Biochemist: A tryptophan stands out at this site, in a loop near the target's N terminus, with many acidic residues for company. The target is a DUF4259 domain-containing protein from an unclassified Nocardiopsis: MGTWGAGVFENDTAEDLLEALAPMDSGGRERLLVSVLAPAGSVDPAEALAGVALVAVGISGNPVFSGAEDHPGMENWFRRDSLVGICGIALRVLQVMENESHQYWNGWIDEDDKAEALVDVARMKSMLSGG

The starting binder is an antibody Fv, numbered sequentially along each chain: VH: QVHLEESGGGLVKPGGSLRLSCVASGFDFSRYRMSWIRQAPGKGLEWLSYILKYPFVGSNADSMKGRFTISRDNARSSLYLQVHSLRVEDTAVYYCARRIKSPGKRSGAYDHWGQGTLVTVSS VL: QSALTQPPSASGTPGQRVTISCSGSSSDFRNYLWHWYQQLPGTAPKLLIYSDNRRPSGVPDRFSGSRSGTSASLAISGLRSEDEADYYCAATGYRNRGSVFGTGTKVTVL

This is the structural model for those sequences.
């Protein structure tokens, strides 16, 4: 199929983050992930959601999101004790982003794509809460 | 207003080197992937290289390996292309271009281009 | 692998519809996203269409894009003299970080 989905890893911003993380060692990966999830202003919402998905994948061991197959082993990119330490920050990002009034969602033109993206948001929340 | 302005082109002999610059304004340069694309006189467009918003990550087209080095300085909103071992066939207008960011989907398109800087390689 | 094939030229009279084809030779192009750029004489390229059929803000709806298989098409309806330019298709693969550009089509308004 020539059409790409609207999942959490299926956008230019998320793809750039994954491309940057893949060749890094574990220390570099952890520093970048923390930076992506930091509460400082200027955080890109698509980048932050991709960071949350990486936490969810690492904690659950389940790389369920479409696009993860391009990076085999991403569930092992981060040490579990590091992920546990930032899980609260990841959940806070989700709380902000799951609000459909957030201005990030105003930029979405196709309602079916937006609905698909929100399924991944709900999935991340379930994965982090179950974990 | 999004603006990209290239400089550093000029006349150079074969085997020479140049450093091309691109200064960005009107947007947060630090958040965008950038590329260099060139166009030989009377010819089409050729993608050369890209660099992610993460300054340590970038790549060149396979045909350019070893001759071109892309870099960026986010604090100065500037993109660079160091070109070495220039050949006559490298004569072209060199453009910097910003990769579009669109929620919901990958695109891979370039929504803003500079005016270009001419590199002429001649003996 | 290389370039995407376009006709070297196309023409029309004002008000007519002109279409430009773009085709890739590899089956891998079935999974690519397709883009179109307009280059007016002496200027830099300008994005007209991205991701097969999307228009950036400011591009009139008389420009439209479509794709089928490993091919894409740009349509210009209501042709105007200011549309006289070179037009380039481009394609971006699922795992590609760069673009493959077409050979270019010069549109002449008669």
């Amino acid at each position: 199929m020539g059409t790409w989905g609207a999942g959490v890893f299926e956008n230019d911003t998320a793809e750039d983050l994954l491309e940057a993380l893949a060749p890094m060692d574990s220390g570099g990966r952890e520093r970048l992930l923390v930076s992506v999830l930091a509460p400082a202003g200027s955080v890109d919402p698509a980048e932050a959601l991709a960071g949350v998905a990486l936490v969810a994948v690492g904690i659950s061991g389940n790389p369920v999101f479409s696009g993860a197959e391009d990076h085999p082993g991403m569930e092992n990119w981060f040490r579990r004790d590091s992920l546990v330490g930032i899980c609260g920050i990841a959940l806070r990002v989700l709380q902000v982003m799951e609000n459909e009034s957030h201005q990030y969602w105003n930029g979405w033109i196709d309602e079916d794509d937006k609905a698909e993206a929100l399924v991944d948001v709900a999935r991340m929340k379930s994965m982090l809460s179950g974990g | 207003q999004v603006h990209l302005e290239e400089s550093g082109g000029g006349l150079v002999k074969p085997g020479g080197s140049l450093r091309l610059s691109c200064v960005a304004s009107g947007f947060d340069f630090s958040r965008y992937r950038m590329s260099w694309i060139r166009q030989a006189p009377g010819k089409g467009l050729e993608w050369l290289s890209y660099i992610l918003k993460y300054p340590f990550v970038g790549s060149n087209a396979d045909s350019m390996k070893g001759r071109f080095t892309i870099s960026r300085d986010n604090a100065r909103s500037s993109l660079y292309l160091q070109v070495h071992s220039l050949r006559v066939e490298d004569t072209a207008v060199y453009y910097c271009a910003r990769r579009i960011k669109s929620p919901g989907k990958r695109s891979g398109a370039y929504d803003h281009w500079g005016q270009g800087t001419l590199v002429t390689v001649s003996s | 692998q290389s370039a995407l094939t376009q006709p070297p030229s196309a023409s029309g009279t004002p008000g007519q519809r002109v279409t430009i084809s773009c085709s890739g030779s590899s089956s891998d192009f079935r999974n690519y996203l397709w883009h179109w750029y307009q280059q007016l004489p002496g200027t830099a390229p300008k994005l007209l269409i991205y991701s097969d059929n999307r228009r950036p803000s400011g591009v009139p709806d008389r420009f439209s894009g479509s794709r089928s298989g490993t091919s894409a098409s740009l349509a210009i309806s209501g042709l105007r003299s200011e549309d006289e330019a070179d037009y380039y298709c481009a394609a971006t693969g699922y795992r590609n970080r760069g673009s493959v550009f077409g050979t270019g089509t010069k549109v002449t308004v008669l």

Structural biologist: The structures and binding effects are all model predictions, so experiments might show something different.

Biochemist: The first round puts leucine in place of light-chain Arg95 and proline in place of light-chain Arg97, both in CDR-L3. Is that affinity-enhancing, affinity-reducing or neutral?

Structural biologist: Predicted neutral, so the start remains the running best. Leu95 still rests against target Asp70 but lacks arginine's salt bridge, and Pro97 gives up the contacts with target Glu15 and Glu19. Gains elsewhere, including a salt bridge from heavy-chain Lys53 to target Asp44, may compensate.

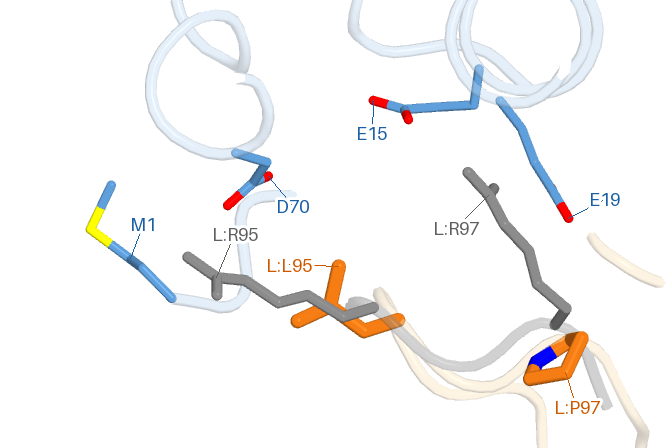
Light-chain Leu95 and Pro97 (new side chains, orange) replace arginines (old, gray), with target Glu15, Glu19 and Asp70 in blue. Each close-up shows one of several predicted models, with close polar atoms joined by dashes; only those that persist from model to model count as bonds in the text.

Biochemist: Which way does affinity shift with lysine in place of heavy-chain Arg99, in CDR-H3?

Structural biologist: Neither way, by prediction. Lysine keeps the positive charge and the salt bridge to target Asp12. Neutral mutations aren't carried forward, so arginine stays.

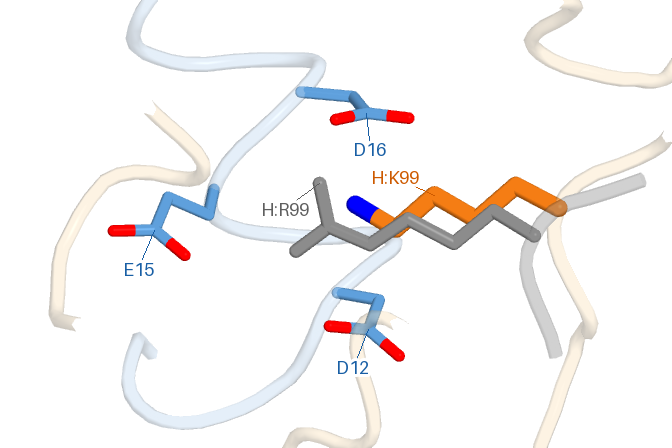
Lysine in place of heavy-chain Arg99, with target Asp12, Glu15 and Asp16.

Biochemist: Would asparagine in place of heavy-chain Ser107, in the same loop, be preferred over the running best?

Structural biologist: No, neither is predicted to bind better. Serine hydrogen-bonds to target Asp12 through backbone and hydroxyl, whereas asparagine only grazes it. New contacts, such as heavy-chain Arg31 pairing with target Asp44, may offset that.

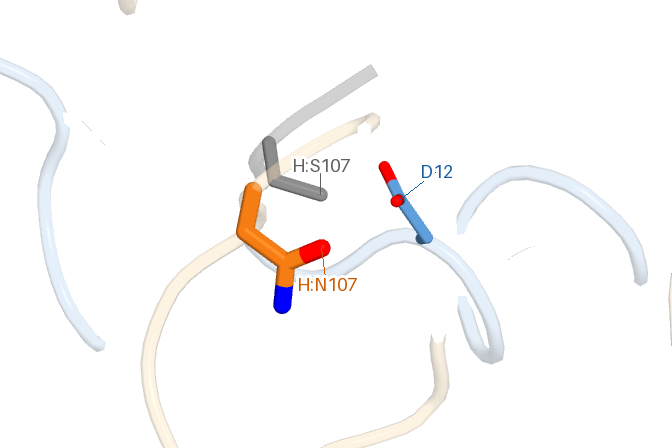
Asparagine in place of heavy-chain Ser107, with target Asp12.

Biochemist: Does tyrosine in place of heavy-chain Arg31, in CDR-H1, gain or lose affinity?

Structural biologist: Neither; computed affinity is conserved. Arginine touches target Ser42 and hydrogen-bonds to its backbone, while tyrosine lies against target Val43, apparently an even trade of polar for nonpolar contact.

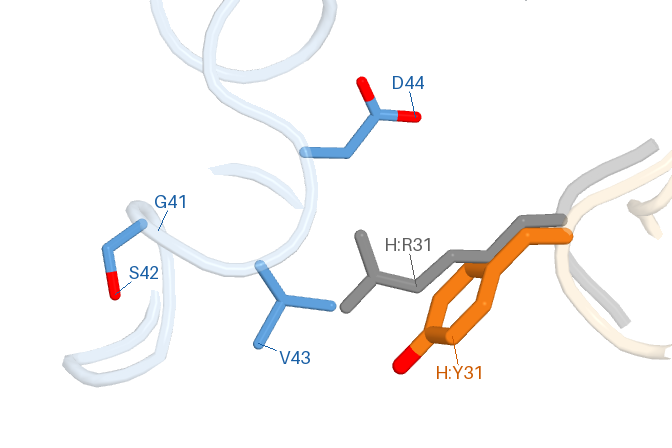
Tyrosine in place of heavy-chain Arg31, with target Ser42 and Val43.

Biochemist: How would you categorise isoleucine in place of heavy-chain Lys105 together with arginine in place of light-chain Tyr94?

Structural biologist: Affinity-neutral in the model. In CDR-H3, isoleucine loses the salt bridge to target Asp113. In CDR-L3, arginine keeps contact with target Trp4 and turns a hydrogen bond to target Asp70 into a salt bridge. The effects may cancel.

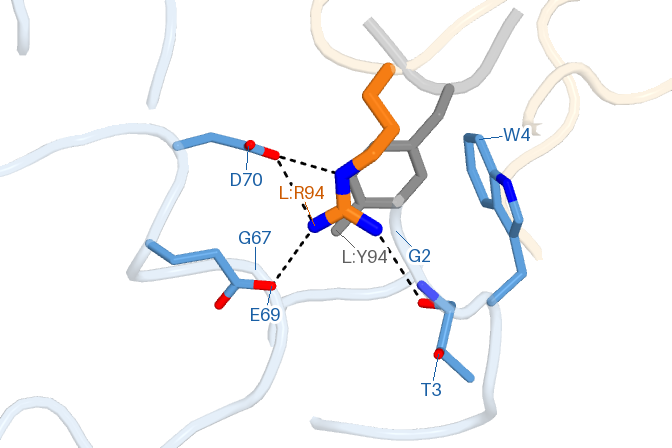
Arginine in place of light-chain Tyr94, with target Gly2, Thr3, Trp4 and Asp70.

Biochemist: Where does affinity move with asparagine in place of heavy-chain Arg99 and histidine in place of heavy-chain Gly104?

Structural biologist: Upward, the model predicts, and this becomes the running best. Asn99 loses the salt bridge to target Asp12. But where glycine only skims the surface, histidine settles against target Tyr104, Gly107 and Trp108, hydrogen-bonding to the tyrosine's backbone and to the tryptophan. The backbone of heavy-chain Ser102 also picks up target Asp12. A polar ring plausibly suits that aromatic patch, though neither mutation is tested alone.

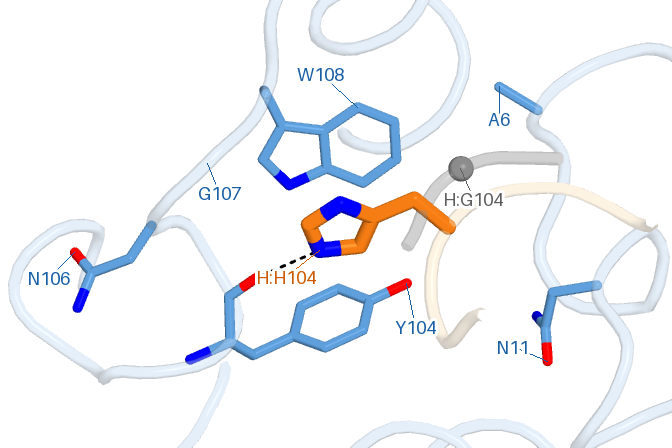
Histidine in place of heavy-chain Gly104, with target Tyr104, Gly107 and Trp108.

Biochemist: Would you prefer a variant with alanine in place of heavy-chain Tyr54 and threonine in place of light-chain Leu33?

Structural biologist: No, the running best is predicted to bind far better. Tyr54, in CDR-H2, lies across target Asp16, Leu17, Ala20 and Leu32 and hydrogen-bonds to target Glu47. Leu33, in CDR-L1, touches target Thr3 and Trp4. Smaller side chains probably sacrifice that packing, but the variant can't be placed reliably on the target, and either mutation could be responsible.

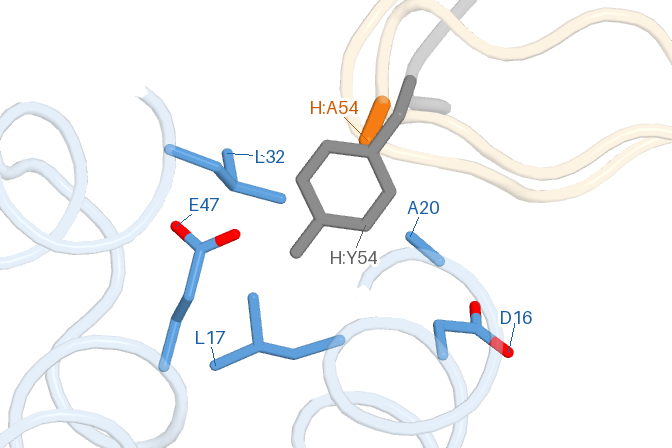
Alanine in place of heavy-chain Tyr54, laid onto the earlier design's pose, with target Asp16, Leu17, Ala20, Leu32 and Glu47.

Biochemist: Is affinity gained or lost with phenylalanine in place of light-chain Tyr94?

Structural biologist: Neither; it is expected to hold. Tyrosine touches target Trp4 and Asp70, while phenylalanine, lacking the hydroxyl, makes no lasting contact. That suggests these contacts contribute little.

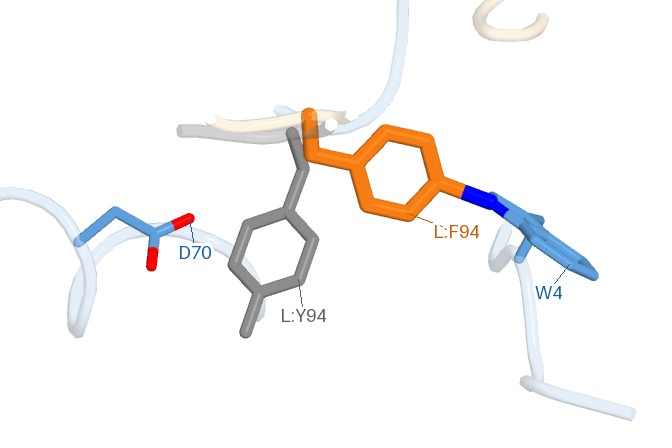
Phenylalanine in place of light-chain Tyr94, with target Trp4 and Asp70.

Biochemist: Which category fits glutamine in place of heavy-chain Pro103, in CDR-H3?

Structural biologist: Affinity-neutral, as computed. Glutamine keeps the backbone hydrogen bond to target Asn11, adds a side-chain bond to target Asp44 and touches target Ala46. Losing proline's rigidity might offset those gains.

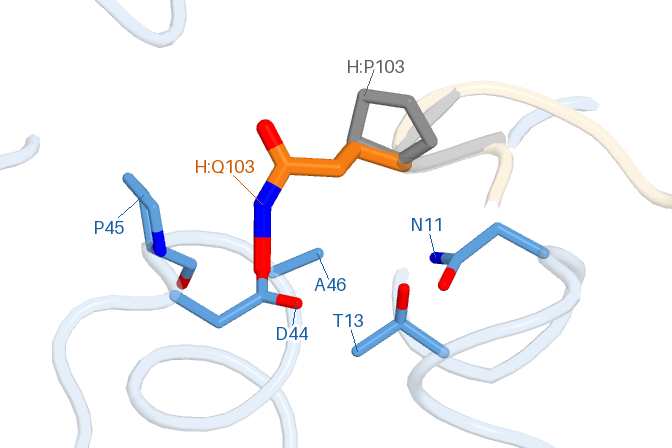
Glutamine in place of heavy-chain Pro103, with target Asn11, Asp44 and Ala46.

Biochemist: Which direction do you predict for glycine in place of neighbouring heavy-chain Ser102?

Structural biologist: Neither; predicted affinity is unchanged. The hydrogen bonds to target Asp12 come from the binder's backbone here, and glycine preserves them.

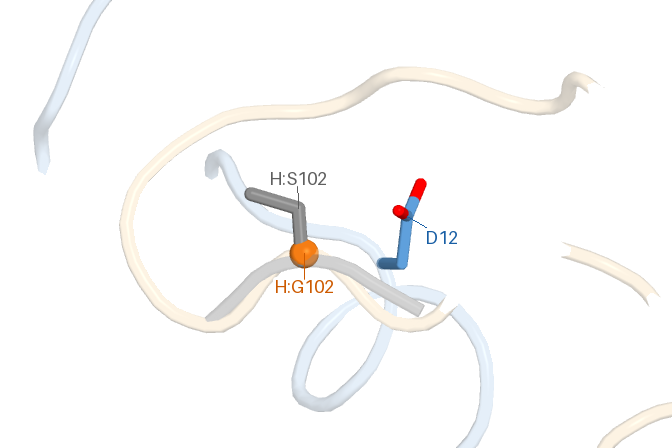
Glycine in place of heavy-chain Ser102, with target Asp12.

Biochemist: Would asparagine in place of heavy-chain Ser102 be preferred over the running best?

Structural biologist: Yes, it is predicted to bind better, and it is carried forward. Its backbone bonds to target Asp12 match those of serine and glycine, so local contacts don't explain the gain. Elsewhere, heavy-chain Val57 meets target Glu19 and light-chain Arg54 meets target Ile109, hinting at an indirect effect.

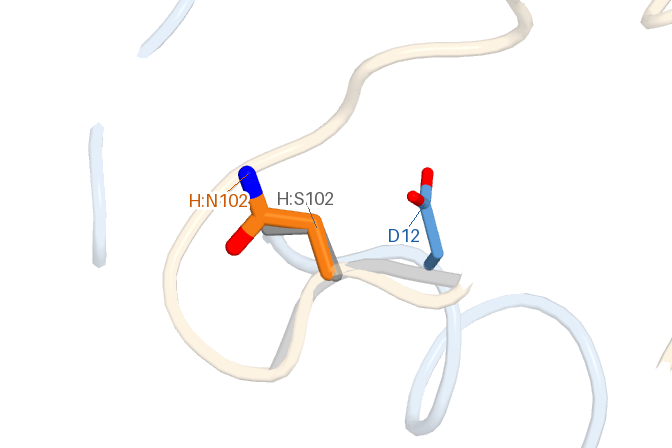
Asparagine in place of heavy-chain Ser102, with target Asp12.

Biochemist: Does threonine in place of heavy-chain Ser107 gain or lose affinity?

Structural biologist: Neither; modelled affinity is conserved. Threonine also carries a hydroxyl and keeps the hydrogen bonds to target Asp12. Light-chain Arg97 loses its salt bridge to target Glu15, with no evident net cost.

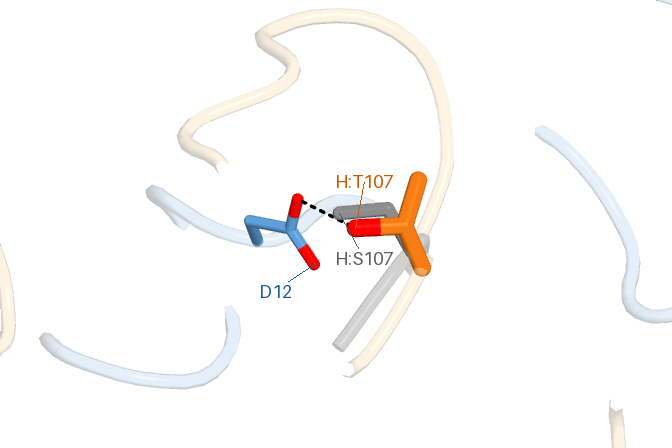
Threonine in place of heavy-chain Ser107, with target Asp12.

Biochemist: Is leucine in place of light-chain Asn96, in CDR-L3, enhancing, reducing or neutral?

Structural biologist: Predicted to be affinity-enhancing, so it joins the running best. Asparagine has no stable contact, whereas leucine leans on target Glu15, perhaps against its nonpolar methylene groups. That may outweigh losses elsewhere, including the hydrogen bond from the heavy-chain Ser107 side chain to target Asp12.

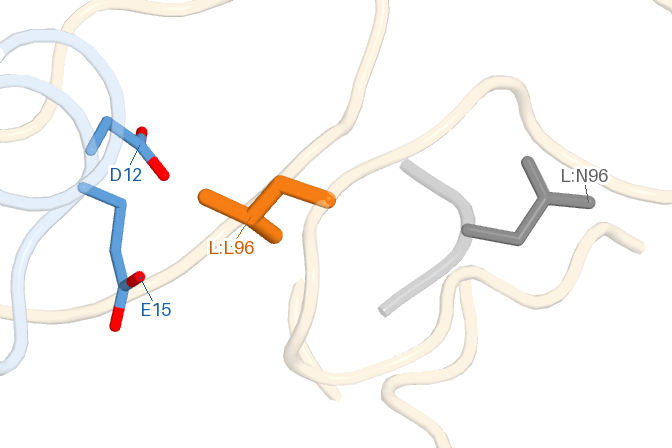
Leucine in place of light-chain Asn96, with the old binder laid onto the new pose, and target Asp12 and Glu15.

Biochemist: On this background, which way does affinity go with isoleucine in place of heavy-chain Lys105 and arginine in place of light-chain Tyr94?

Structural biologist: Again neither way, by prediction. Isoleucine keeps the backbone bond to target Asp12 but loses lysine's hold on target Trp4 and Asp113. Arg94 exchanges tyrosine's contact with target Trp4 for salt bridges to target Glu69 and Asp70, and light-chain Arg54 takes over target Asp113. The new charge pairs may cover the losses.

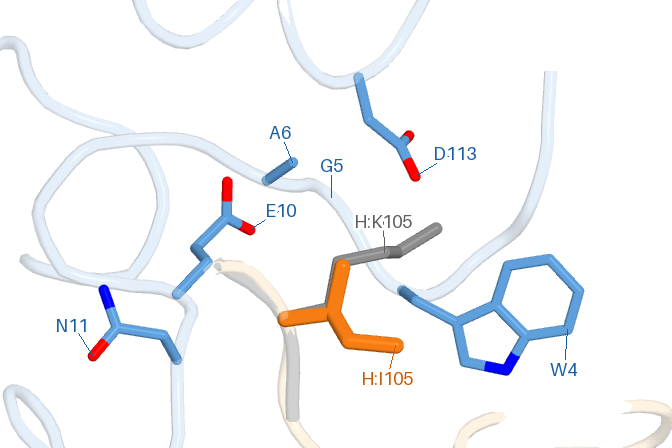
Isoleucine in place of heavy-chain Lys105, with target Trp4 and Asp113.

Biochemist: Would aspartate in place of light-chain Gly93, in CDR-L3, be preferred?

Structural biologist: No, neither version is expected to bind better. Neither residue steadily engages the target, which may be why a negative charge is tolerated despite the acidic site.

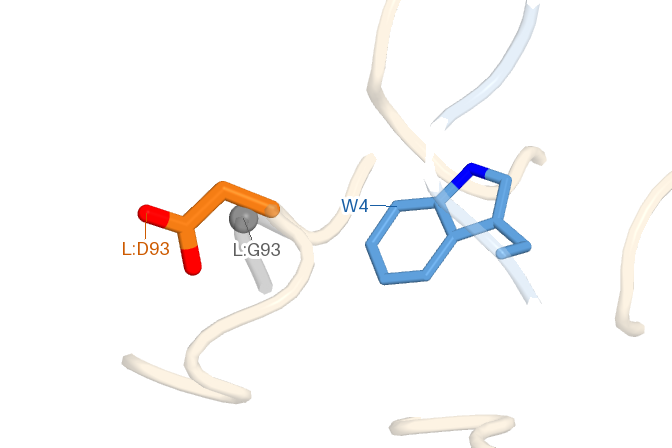
Aspartate in place of light-chain Gly93, with target Trp4.

Biochemist: Does glycine in place of heavy-chain Arg106, in CDR-H3, gain or lose affinity?

Structural biologist: It loses a great deal of predicted affinity, so arginine stays. Arginine lies along target Glu10, Asn11 and Glu15 and forms salt bridges with the glutamates. Glycine offers only backbone bonds, to target Glu10 and Asp12, and neighbouring binder residues lose hydrogen bonds to target Trp108 and Asp12. The side chain probably both matches the charge and steadies the loop.

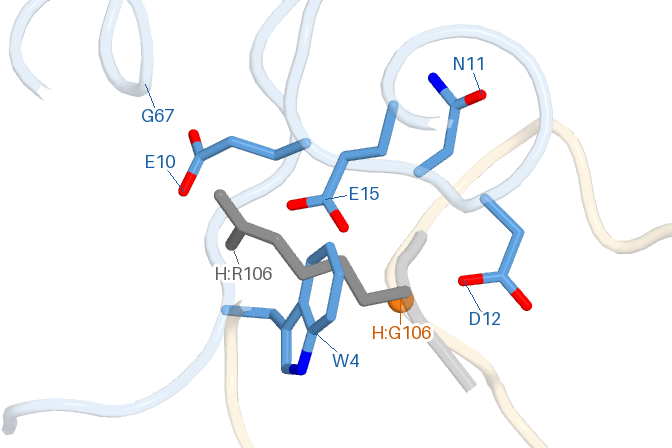
Glycine in place of heavy-chain Arg106, with target Glu10, Asn11, Asp12 and Glu15.

Biochemist: How do you categorise asparagine in place of heavy-chain Lys101 with isoleucine in place of heavy-chain Lys105?

Structural biologist: Affinity-reducing in the model, so both CDR-H3 lysines stay. Asn101 keeps the hydrogen bond to target Thr13 but loses the salt bridge to target Asp44, while Ile105 gives up target Trp4 and Asp113. Removing positive charge probably hurts against this acidic surface. Lys101 can't be singled out, because the neutral rounds with Ile105 also include light-chain Arg94, which may compensate.

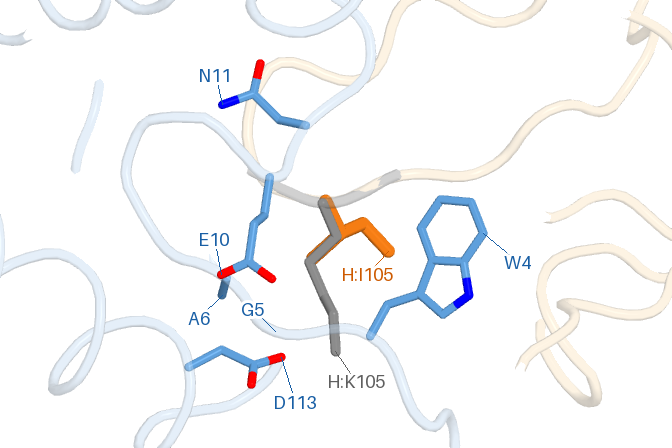
Isoleucine in place of heavy-chain Lys105, with target Trp4, Asn11 and Asp113.

Biochemist: Which design comes out best overall?

Structural biologist: The one with heavy-chain Asn99, Asn102 and His104 and light-chain Leu96. Its interface is confidently modelled, and it is predicted to bind far better than the start: VH: QVHLEESGGGLVKPGGSLRLSCVASGFDFSRYRMSWIRQAPGKGLEWLSYILKYPFVGSNADSMKGRFTISRDNARSSLYLQVHSLRVEDTAVYYCARNIKNPHKRSGAYDHWGQGTLVTVSS VL: QSALTQPPSASGTPGQRVTISCSGSSSDFRNYLWHWYQQLPGTAPKLLIYSDNRRPSGVPDRFSGSRSGTSASLAISGLRSEDEADYYCAATGYRLRGSVFGTGTKVTVL

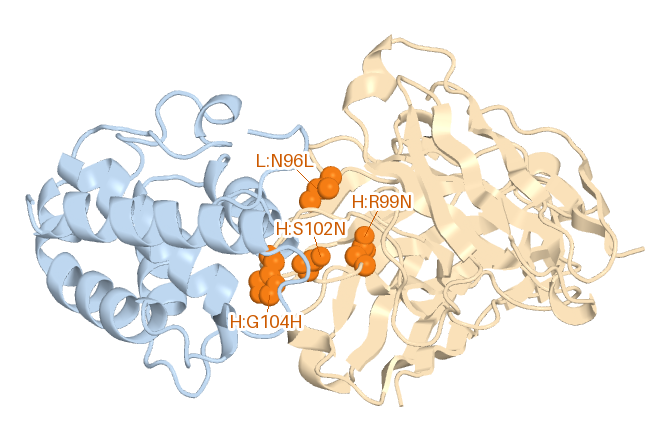
The whole final complex, target pale blue and binder pale orange, with side chains that differ from the start as orange spheres.

Biochemist: So what does this target want from a binder?

Structural biologist: The predictions favor well-placed positive charges in heavy-chain CDR-H3: Arg106 against target Glu10 and Glu15 most clearly, with Lys101 and Lys105 facing target Asp44 and Asp113. That loop's backbone holds target Asp12. They also favor histidine at heavy-chain 104 against target Tyr104 and Trp108, tested only alongside heavy-chain Asn99, and asparagine at heavy-chain 102, for unclear reasons.

Around that loop, they favor substantial packing side chains: heavy-chain Tyr54 on the target's helical surface, light-chain Leu33 on target Trp4 and light-chain Leu96 on target Glu15. Heavy-chain Arg33 and Lys53 supply further salt bridges, though no round tests them.

They disfavor stripping heavy-chain Arg106 to glycine, removing both CDR-H3 lysines, or shrinking heavy-chain Tyr54 and light-chain Leu33 together. And an extra contact alone, as with glutamine at heavy-chain 103, need not raise predicted affinity.